Designing a nanobody against a DUF6950 family protein

The target is a DUF6950 family protein from Alphaproteobacteria: MHLDDYLDAASRRPWIYGGGHDGWQGHDCTLFLANWAHSFGRGDPGVYRGSYATKEEAVAIIERARGLVPLIMTALVNVGWRGRDGDPQDGDIGVVVCDGIDVGAIRRGRRWIIADEHQLAHLPGNLFIRTVWHP

The starting nanobody, numbered sequentially along its chain, is: QVQLQESGGGLVQPGGSLRLSCAASGSISDIFSEGWYRQVPGKERELVATIIGEDLALFADSARGRFTISRGNAKNTVYLQMNNLKPEDTAVYYCWSIYYDRANEPTWGQGTQVTVSS

In silico complex, binder last:
Amino acid sequence: MHLDDYLDAASRRPWIYGGGHDGWQGHDCTLFLANWAHSFGRGDPGVYRGSYATKEEAVAIIERARGLVPLIMTALVNVGWRGRDGDPQDGDIGVVVCDGIDVGAIRRGRRWIIADEHQLAHLPGNLFIRTVWHP
Amino acid sequence: QVQLQESGGGLVQPGGSLRLSCAASGSISDIFSEGWYRQVPGKERELVATIIGEDLALFADSARGRFTISRGNAKNTVYLQMNNLKPEDTAVYYCWSIYYDRANEPTWGQGTQVTVSS
Repeated sequence: MHLDDYLDAASRRPWIYGGGHDGWQGHDCTLFLANWAHSFGRGDPGVYRGSYATKEEAVAIIERARGLVPLIMTALVNVGWRGRDGDPQDGDIGVVVCDGIDVGAIRRGRRWIIADEHQLAHLPGNLFIRTVWHP
Repeated sequence: QVQLQESGGGLVQPGGSLRLSCAASGSISDIFSEGWYRQVPGKERELVATIIGEDLALFADSARGRFTISRGNAKNTVYLQMNNLKPEDTAVYYCWSIYYDRANEPTWGQGTQVTVSS
């Protein structure tokens, strides 16, 4: 799937922590990333898809993983993604720092795209990068 | 540099149990995740179990309920307890770790054979 087609579809996806009953009825901030990576046909990195339904449950998963970086990195490595040593490219997944908070995002041009409860948000491309992964 | 060494594999009857061990040595930094993959000849490696971060455990569907994963007290060892073993569990089992300072590439052990046969 082309990145722009994915982002267009994702912009209309309902916000549902854990993705709903079957895990595919909506997305949240991490399933937005997992759905993109899943589109490469190497398996679903959304390993907790459908297993949680509230913000509190989602936060607990991240806390047990000791942060977004370990959670996202392990999930992506398991579906064949690799860390990138150079500048981010279109379609890369990263963890960046926005207002002192780690957020998972997809690279598009010179912007970082995140999903929040109401929309896809476009963050500056020059945010501090903790890690970046490519297919 | 880190080296991983598996032990505890062998031949076991269906319904039996094995405990695999993985010991890490060398320059060890903070671990993001560690666990076990397995490979049947002619197929790709597949996840069996992993621990992410503090204590977040993940299991393949085929392992859930029969296998458990744990860390040793020294934090340089990870164990896979395999119960109610089936012939389909026959594979080479690989220990696997990701470290914070080497997040781009996993470290793999050399593998230990598990054979479940009558």

All structures and outcomes here are computed predictions, and none has been tested in the lab.

1. F32I/N104D is expected to help a great deal, and it becomes the working design. In the binder's CDR1, Phe32 rests against the target's Val69, Pro70 and Met73, and the smaller Ile keeps Pro70 and Met73. In CDR3, Asp104 adds a negative charge and sits against the target's Gly83, as Asn does. Elsewhere, the binder gains contacts with the target's Val77 and Asn78 and gives up some with Tyr48 and Met73. The changes arrive together, so neither can take the credit alone.

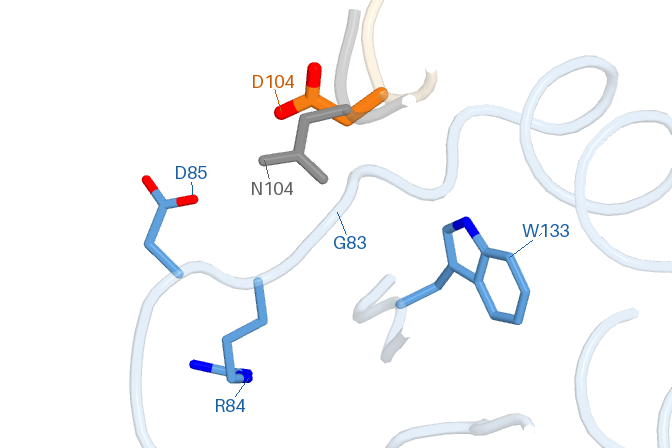
N104D beside the target's Gly83, Arg84, Asp85 and Trp133, with the old side chain in gray, the new one in orange and target residues in blue. Only one of the repeated predictions is pictured each time, with dashes for its possible hydrogen bonds; the text follows the consensus of the predictions, so the two can differ.

2. A57I is expected to hurt, so the working design keeps Ala57. This CDR2 residue has no lasting contact as Ala, while with Ile its backbone hydrogen bonds to the target's Tyr48. However, the binder's framework Tyr37 loses its hydrogen bond and packing with the target's Asn78, and the binder's Ile52 leaves the target's Leu71. Those losses may outweigh the local gain.

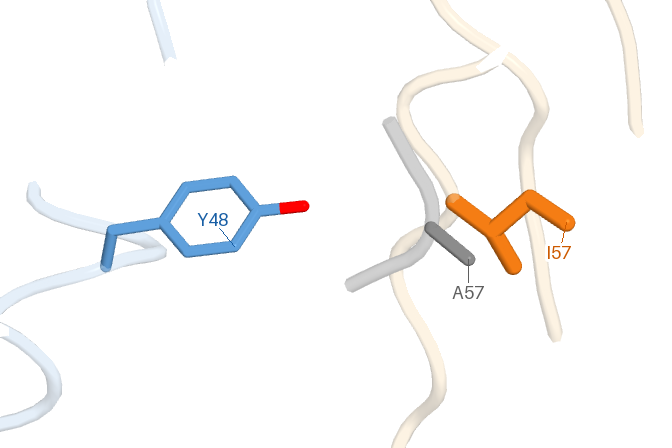
A57I next to the target's Tyr48.

3. G53P is expected to hurt badly and is dropped. Gly53 in CDR2 only grazes the target's Arg64, Ala65 and Arg66, yet with Pro the binder cannot be placed reliably. Glycine allows backbone shapes that proline's ring forbids, so the loop may need that freedom here.

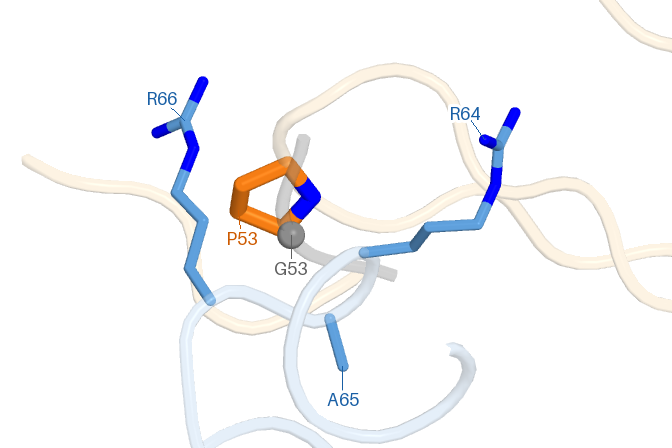
G53P laid onto the earlier design's pose, near the target's Arg64, Ala65 and Arg66.

4. The pair I32Y/W96T is expected to hurt, and the working design stands. The binder's Tyr32 covers the target's Pro70 and Met73 just as Ile does. In CDR3, Trp96 lies against the target's Thr74 and Asn78, whereas Thr finds no stable partner, and the binder's Tyr37 loses its hydrogen bond to the Asn78 backbone. A looser hold around Asn78 is a plausible cause, though Tyr32 could contribute.

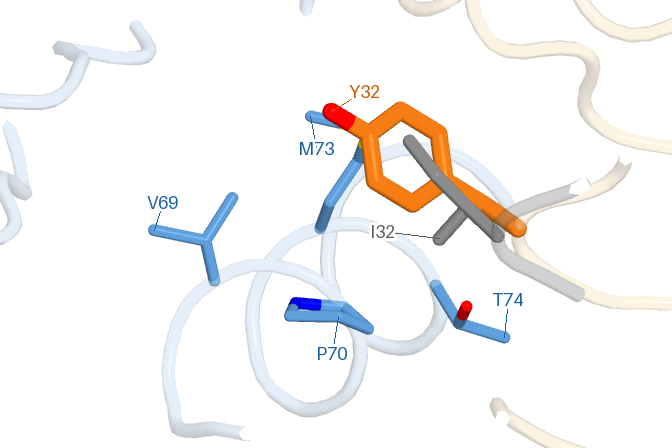
I32Y with the target's Val69, Pro70, Met73 and Thr74.

5. W96H/D104Q is expected to hurt considerably, and neither change is kept. The binder's Gln104 stays against the target's Gly83 and adds a hydrogen bond to Thr131. But the binder's His96 merely brushes the target's Val77 and Asn78, giving up the packing of Trp. The hydrogen bond from the binder's Tyr37 to the target's Asn78 disappears again, another hint that this spot matters.

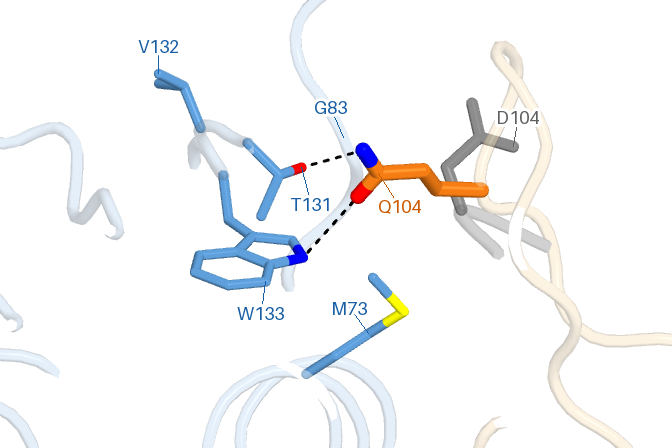
D104Q among the target's Met73, Gly83, Thr131, Val132 and Trp133.

6. L58S is expected to help and joins the working design. In CDR2, Ser58 touches the target's Val47 and Tyr48, as Leu does, so the differences lie around it. The binder's Leu47, Leu56 and Ile98 gain contacts with the target's Asn78, Tyr48 and Met73, respectively, while the binder's Glu54 and Asp55 lose their backbone pairing with the target's Arg64. A smaller side chain may let the binder settle differently against the target.

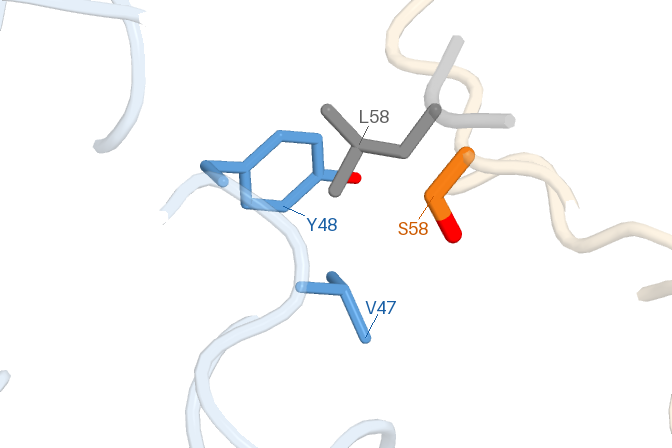
L58S beside the target's Val47 and Tyr48.

7. L56F/A103M is expected to hurt a lot and is set aside. Both larger side chains keep the old partners: the target's Tyr48, Ile61, Arg64 and Ala65 for Phe56 in CDR2, and the target's Met73 for Met103 in CDR3. Meanwhile, the binder's Ile32, Ile52 and Ser58 lose touch with the target's Met73, Pro70 and Val47, respectively. Added bulk, perhaps at the well-surrounded position 56, may push the surfaces out of register.

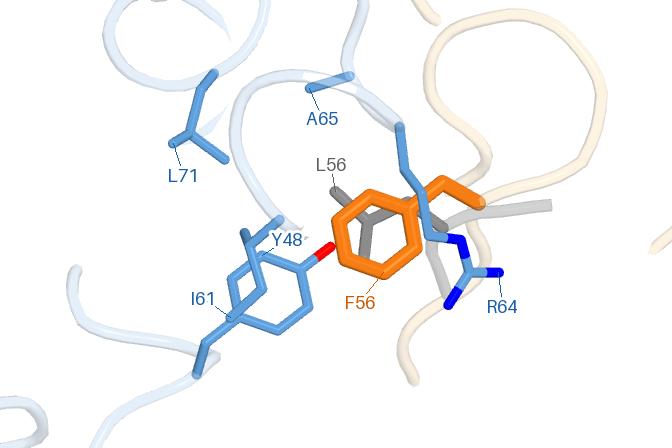
L56F among the target's Tyr48, Ile61, Arg64, Ala65 and Leu71.

8. A103W is expected to make little difference, so Ala103 stays. The binder's Trp103 keeps Ala's contact with the target's Met73 and also reaches Gly83, with no apparent benefit. The position seems to tolerate bulk, which points toward Phe56 as the trouble in the previous design without proving it.

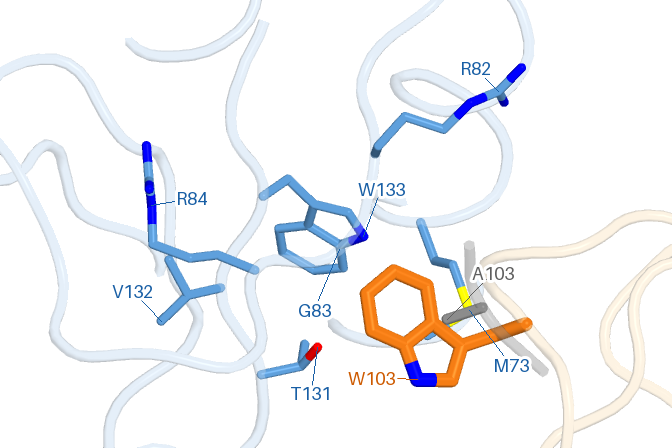
A103W near target residues including Met73, Gly83 and Trp133.

9. W96Q/D101S is expected to help, and both changes enter the working design. Where the binder's Trp96 leans on the target's Asn78, Gln forms a hydrogen bond with it, a natural match for a polar amide. The binder's Ile98 also gains contact with the target's Thr74, though the backbone of its Asp104 loses a hydrogen bond to the target's Arg82. CDR3 position 101 has no lasting contact as Asp or Ser. Gln96 is thus the more obvious explanation, but removing a charge could matter too.

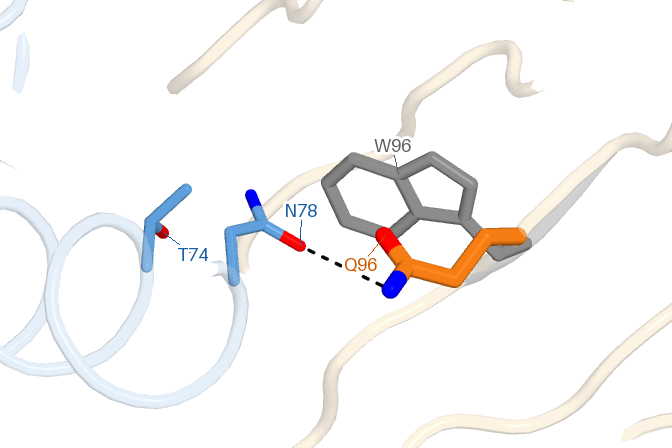
W96Q with the target's Thr74 and Asn78.

10. Together, S33H/S58Y is expected to hurt severely, and the pair is discarded. In the working design, Ser33 of CDR1 hydrogen bonds to the target's Thr74, and Ser58 of CDR2 fits against the target's Val47 and Tyr48. With rings replacing both serines, no trustworthy arrangement of the complex emerges. Crowding at either site could be responsible.

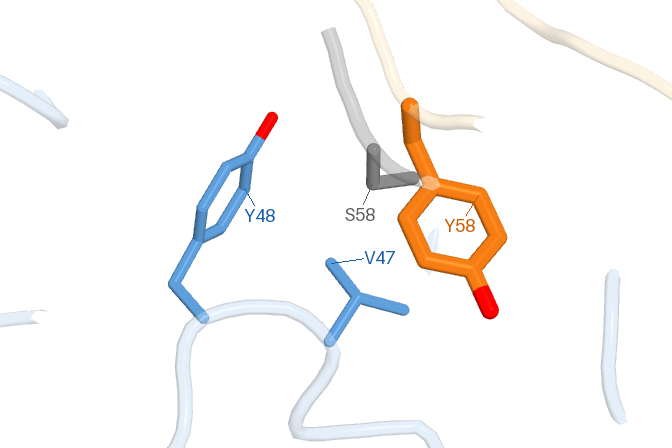
S58Y next to the target's Val47 and Tyr48.

11. S33D/L56A is expected to hurt greatly, leaving the working design unchanged. Asp puts a charge where the binder's Ser33 meets the target's Thr74, and Ala removes most of the side chain that nestles among the target's Tyr48, Ile61, Arg64 and Ala65. Either could be costly, but the binder's placement is too uncertain to read new contacts.

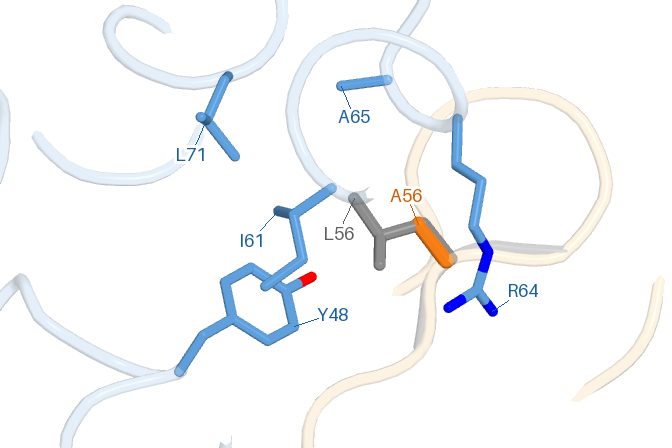
L56A laid onto the earlier design's pose, among the target's Tyr48, Ile61, Arg64, Ala65 and Leu71.

12. L56V/I98V is expected to hurt substantially and goes no further. Each change removes just one carbon. The binder's Val56 no longer reaches the target's Ile61, and its Val98 keeps the target's Met73 and Val77 but loses Thr74. The backbone of the binder's Asp55 also loses its hydrogen bond to the target's Arg64. At one or both positions, length and shape seem to matter as well as hydrophobicity.

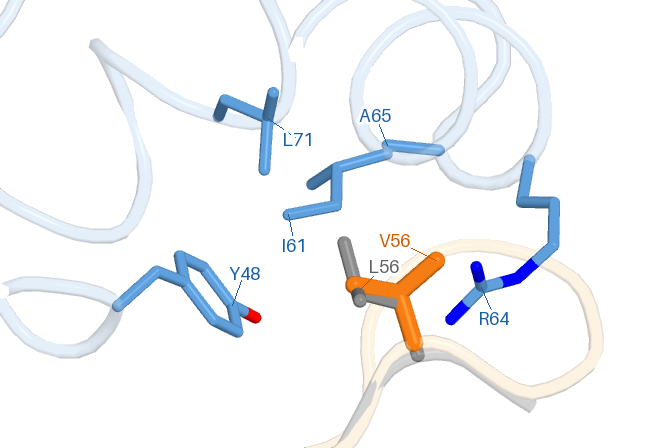
L56V with the target's Tyr48, Ile61, Arg64, Ala65 and Leu71.

13. The combination L56G/S58L is expected to hurt badly and is not kept. Without a side chain, the binder's Gly56 only skims the patch that Leu fills. Restoring Leu58 preserves contact with the target's Val47 and Tyr48, and backbone pairing between CDR2 and the target returns, but the binder's Leu47 and Ile52 lose the target's Asn78 and Ala65, respectively. Emptying the patch and undoing a helpful change probably both contribute.

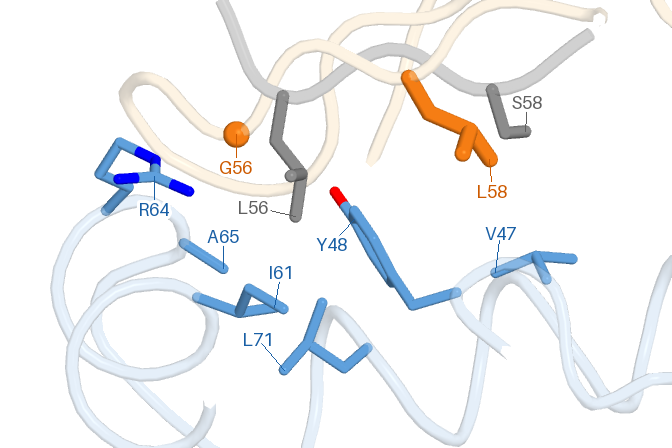
L56G/S58L near target residues including Val47, Tyr48, Ile61 and Arg64.

14. S58L/D104E is expected to hurt a great deal, so the working design stays. By now, the binder's Asp104 lies against the target's Met73 and Trp133 and hydrogen bonds to Trp133. Glu has the same charge but loses that bond and hardly meets the target, suggesting that the shorter side chain fits better. The binder's Leu58 touches the target's Val47, but both it and Leu56 lose the target's Tyr48, so the blame may be shared.

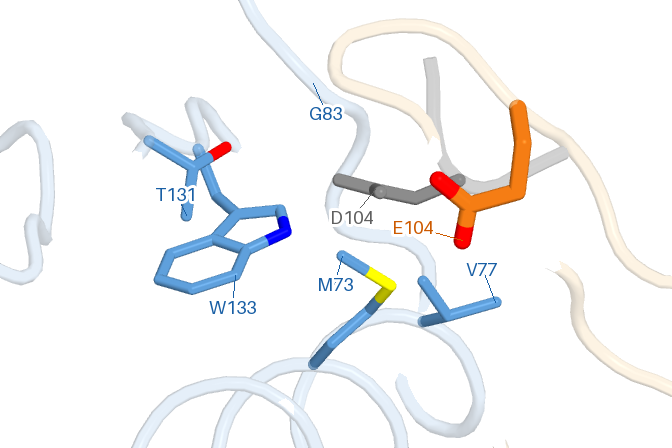
D104E beside the target's Met73, Val77, Gly83, Thr131 and Trp133.

15. S33D/T50S is expected to hurt severely and is dropped. In the working design, Thr50 of CDR2 makes only glancing contact with the target's Tyr48 and Asn78, while the binder's Ser33 hydrogen bonds to the target's Thr74. The new design has no dependable position on the target. Both designs with Asp33 end this way, which casts suspicion on that charge, although it is never tested alone.

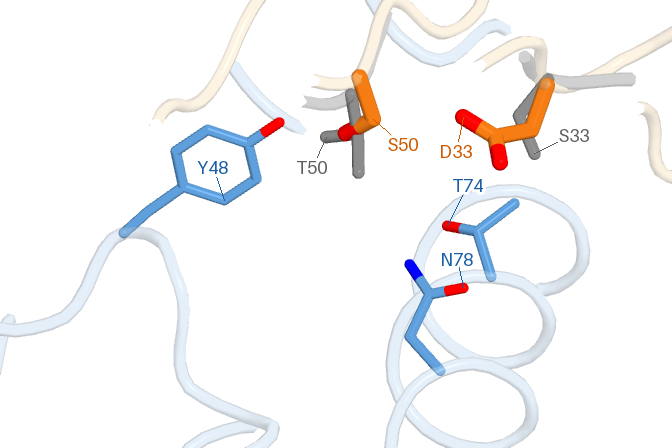
S33D/T50S with the target's Tyr48, Thr74 and Asn78.

16. L56E is expected to hurt greatly, so Leu56 remains. The binder's Glu56 keeps Leu's neighbors and adds a hydrogen bond to the target's Tyr48 and a salt bridge to its Arg64. But the binder's Asp55 loses its own salt bridge to that arginine, and its Leu47 leaves the target's Asn78. The new polar contacts probably cannot repay the cost of taking a charge out of water and into a largely hydrophobic patch.

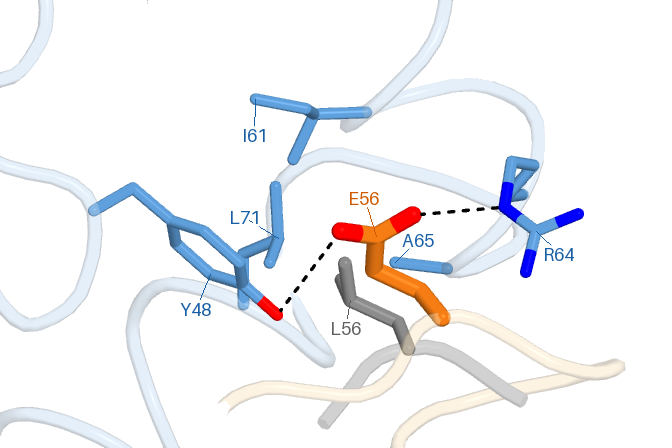
L56E among the target's Tyr48, Ile61, Arg64, Ala65 and Leu71.

17. G53D/I98E is expected to hurt a lot, and neither change is carried forward. The binder's Ile98 lies across the target's Met73, Thr74 and Val77, a mostly nonpolar surface that likely suits Glu poorly. Asp replaces the binder's flexible Gly53, close to the target's Arg64 and Arg66. The resulting complex is too uncertain to show contacts, and the two effects cannot be separated.

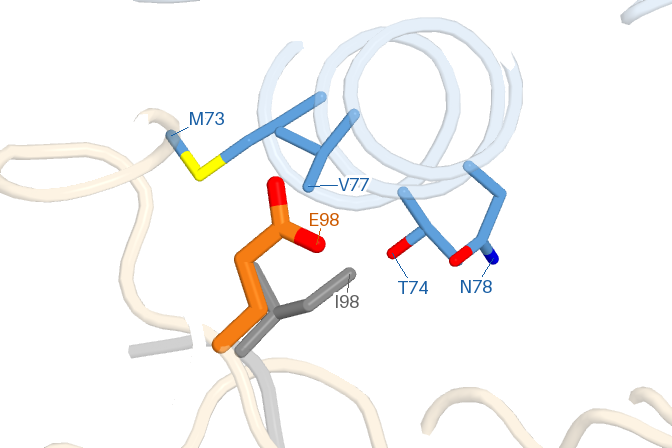
I98E laid onto the earlier design's pose, beside the target's Met73, Thr74, Val77 and Asn78.

The best overall is design 9, which carries F32I/L58S/W96Q/D101S/N104D. It is predicted to be far better than the start, and its interface is modelled with confidence.

Its sequence is: QVQLQESGGGLVQPGGSLRLSCAASGSISDIISEGWYRQVPGKERELVATIIGEDLASFADSARGRFTISRGNAKNTVYLQMNNLKPEDTAVYYCQSIYYSRADEPTWGQGTQVTVSS

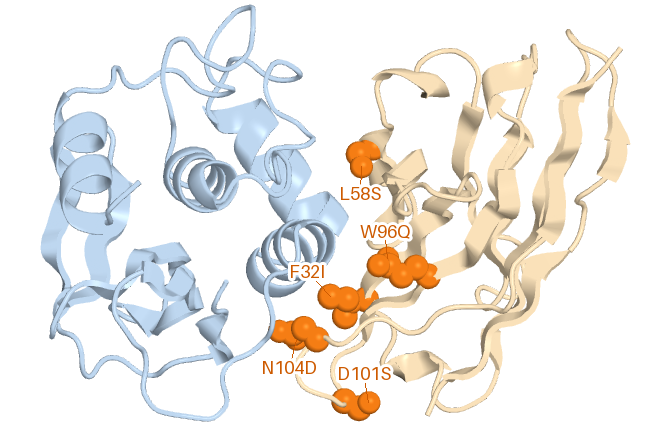
The whole final complex, with the target in pale blue, the binder in pale orange and side chains that differ from the start as orange spheres.

So what does this target want? The predictions favor medium-sized hydrophobic side chains along its largely helical stretch from Ile61 to Asn78. The clearest case is the binder's Leu56, set among the target's Tyr48, Ile61, Arg64 and Ala65. Every design that replaces it fares far worse, although only Glu is tested alone. The binder's Ile32, Ile52 and Ile98 cover the surface around the target's Pro70, Met73 and Thr74, with Tyr100 and Pro106 of CDR3 adding further packing.

Around that core, the predictions favor polar side chains of the appropriate length. The binder's Ser33 hydrogen bonds to the target's Thr74, its Tyr37 and Gln96 to the target's Asn78, and its Asp104 to the target's Trp133, while its Asp55 forms a salt bridge with the target's Arg64. At binder position 58, small Ser is preferred to Leu. Position 103 accepts Trp but gains nothing evident from it.

The predictions argue against Pro at binder position 53, Glu at 56 and Ile at 57. Less directly, since the evidence comes from paired changes, they also disfavor bulk or charge at 33, Thr or His at 96, a shorter or charged residue at 98, and a longer one at 104. A new hydrogen bond or salt bridge is not enough to recommend a change, because the designs favored here keep the rest of the interface well fitted too.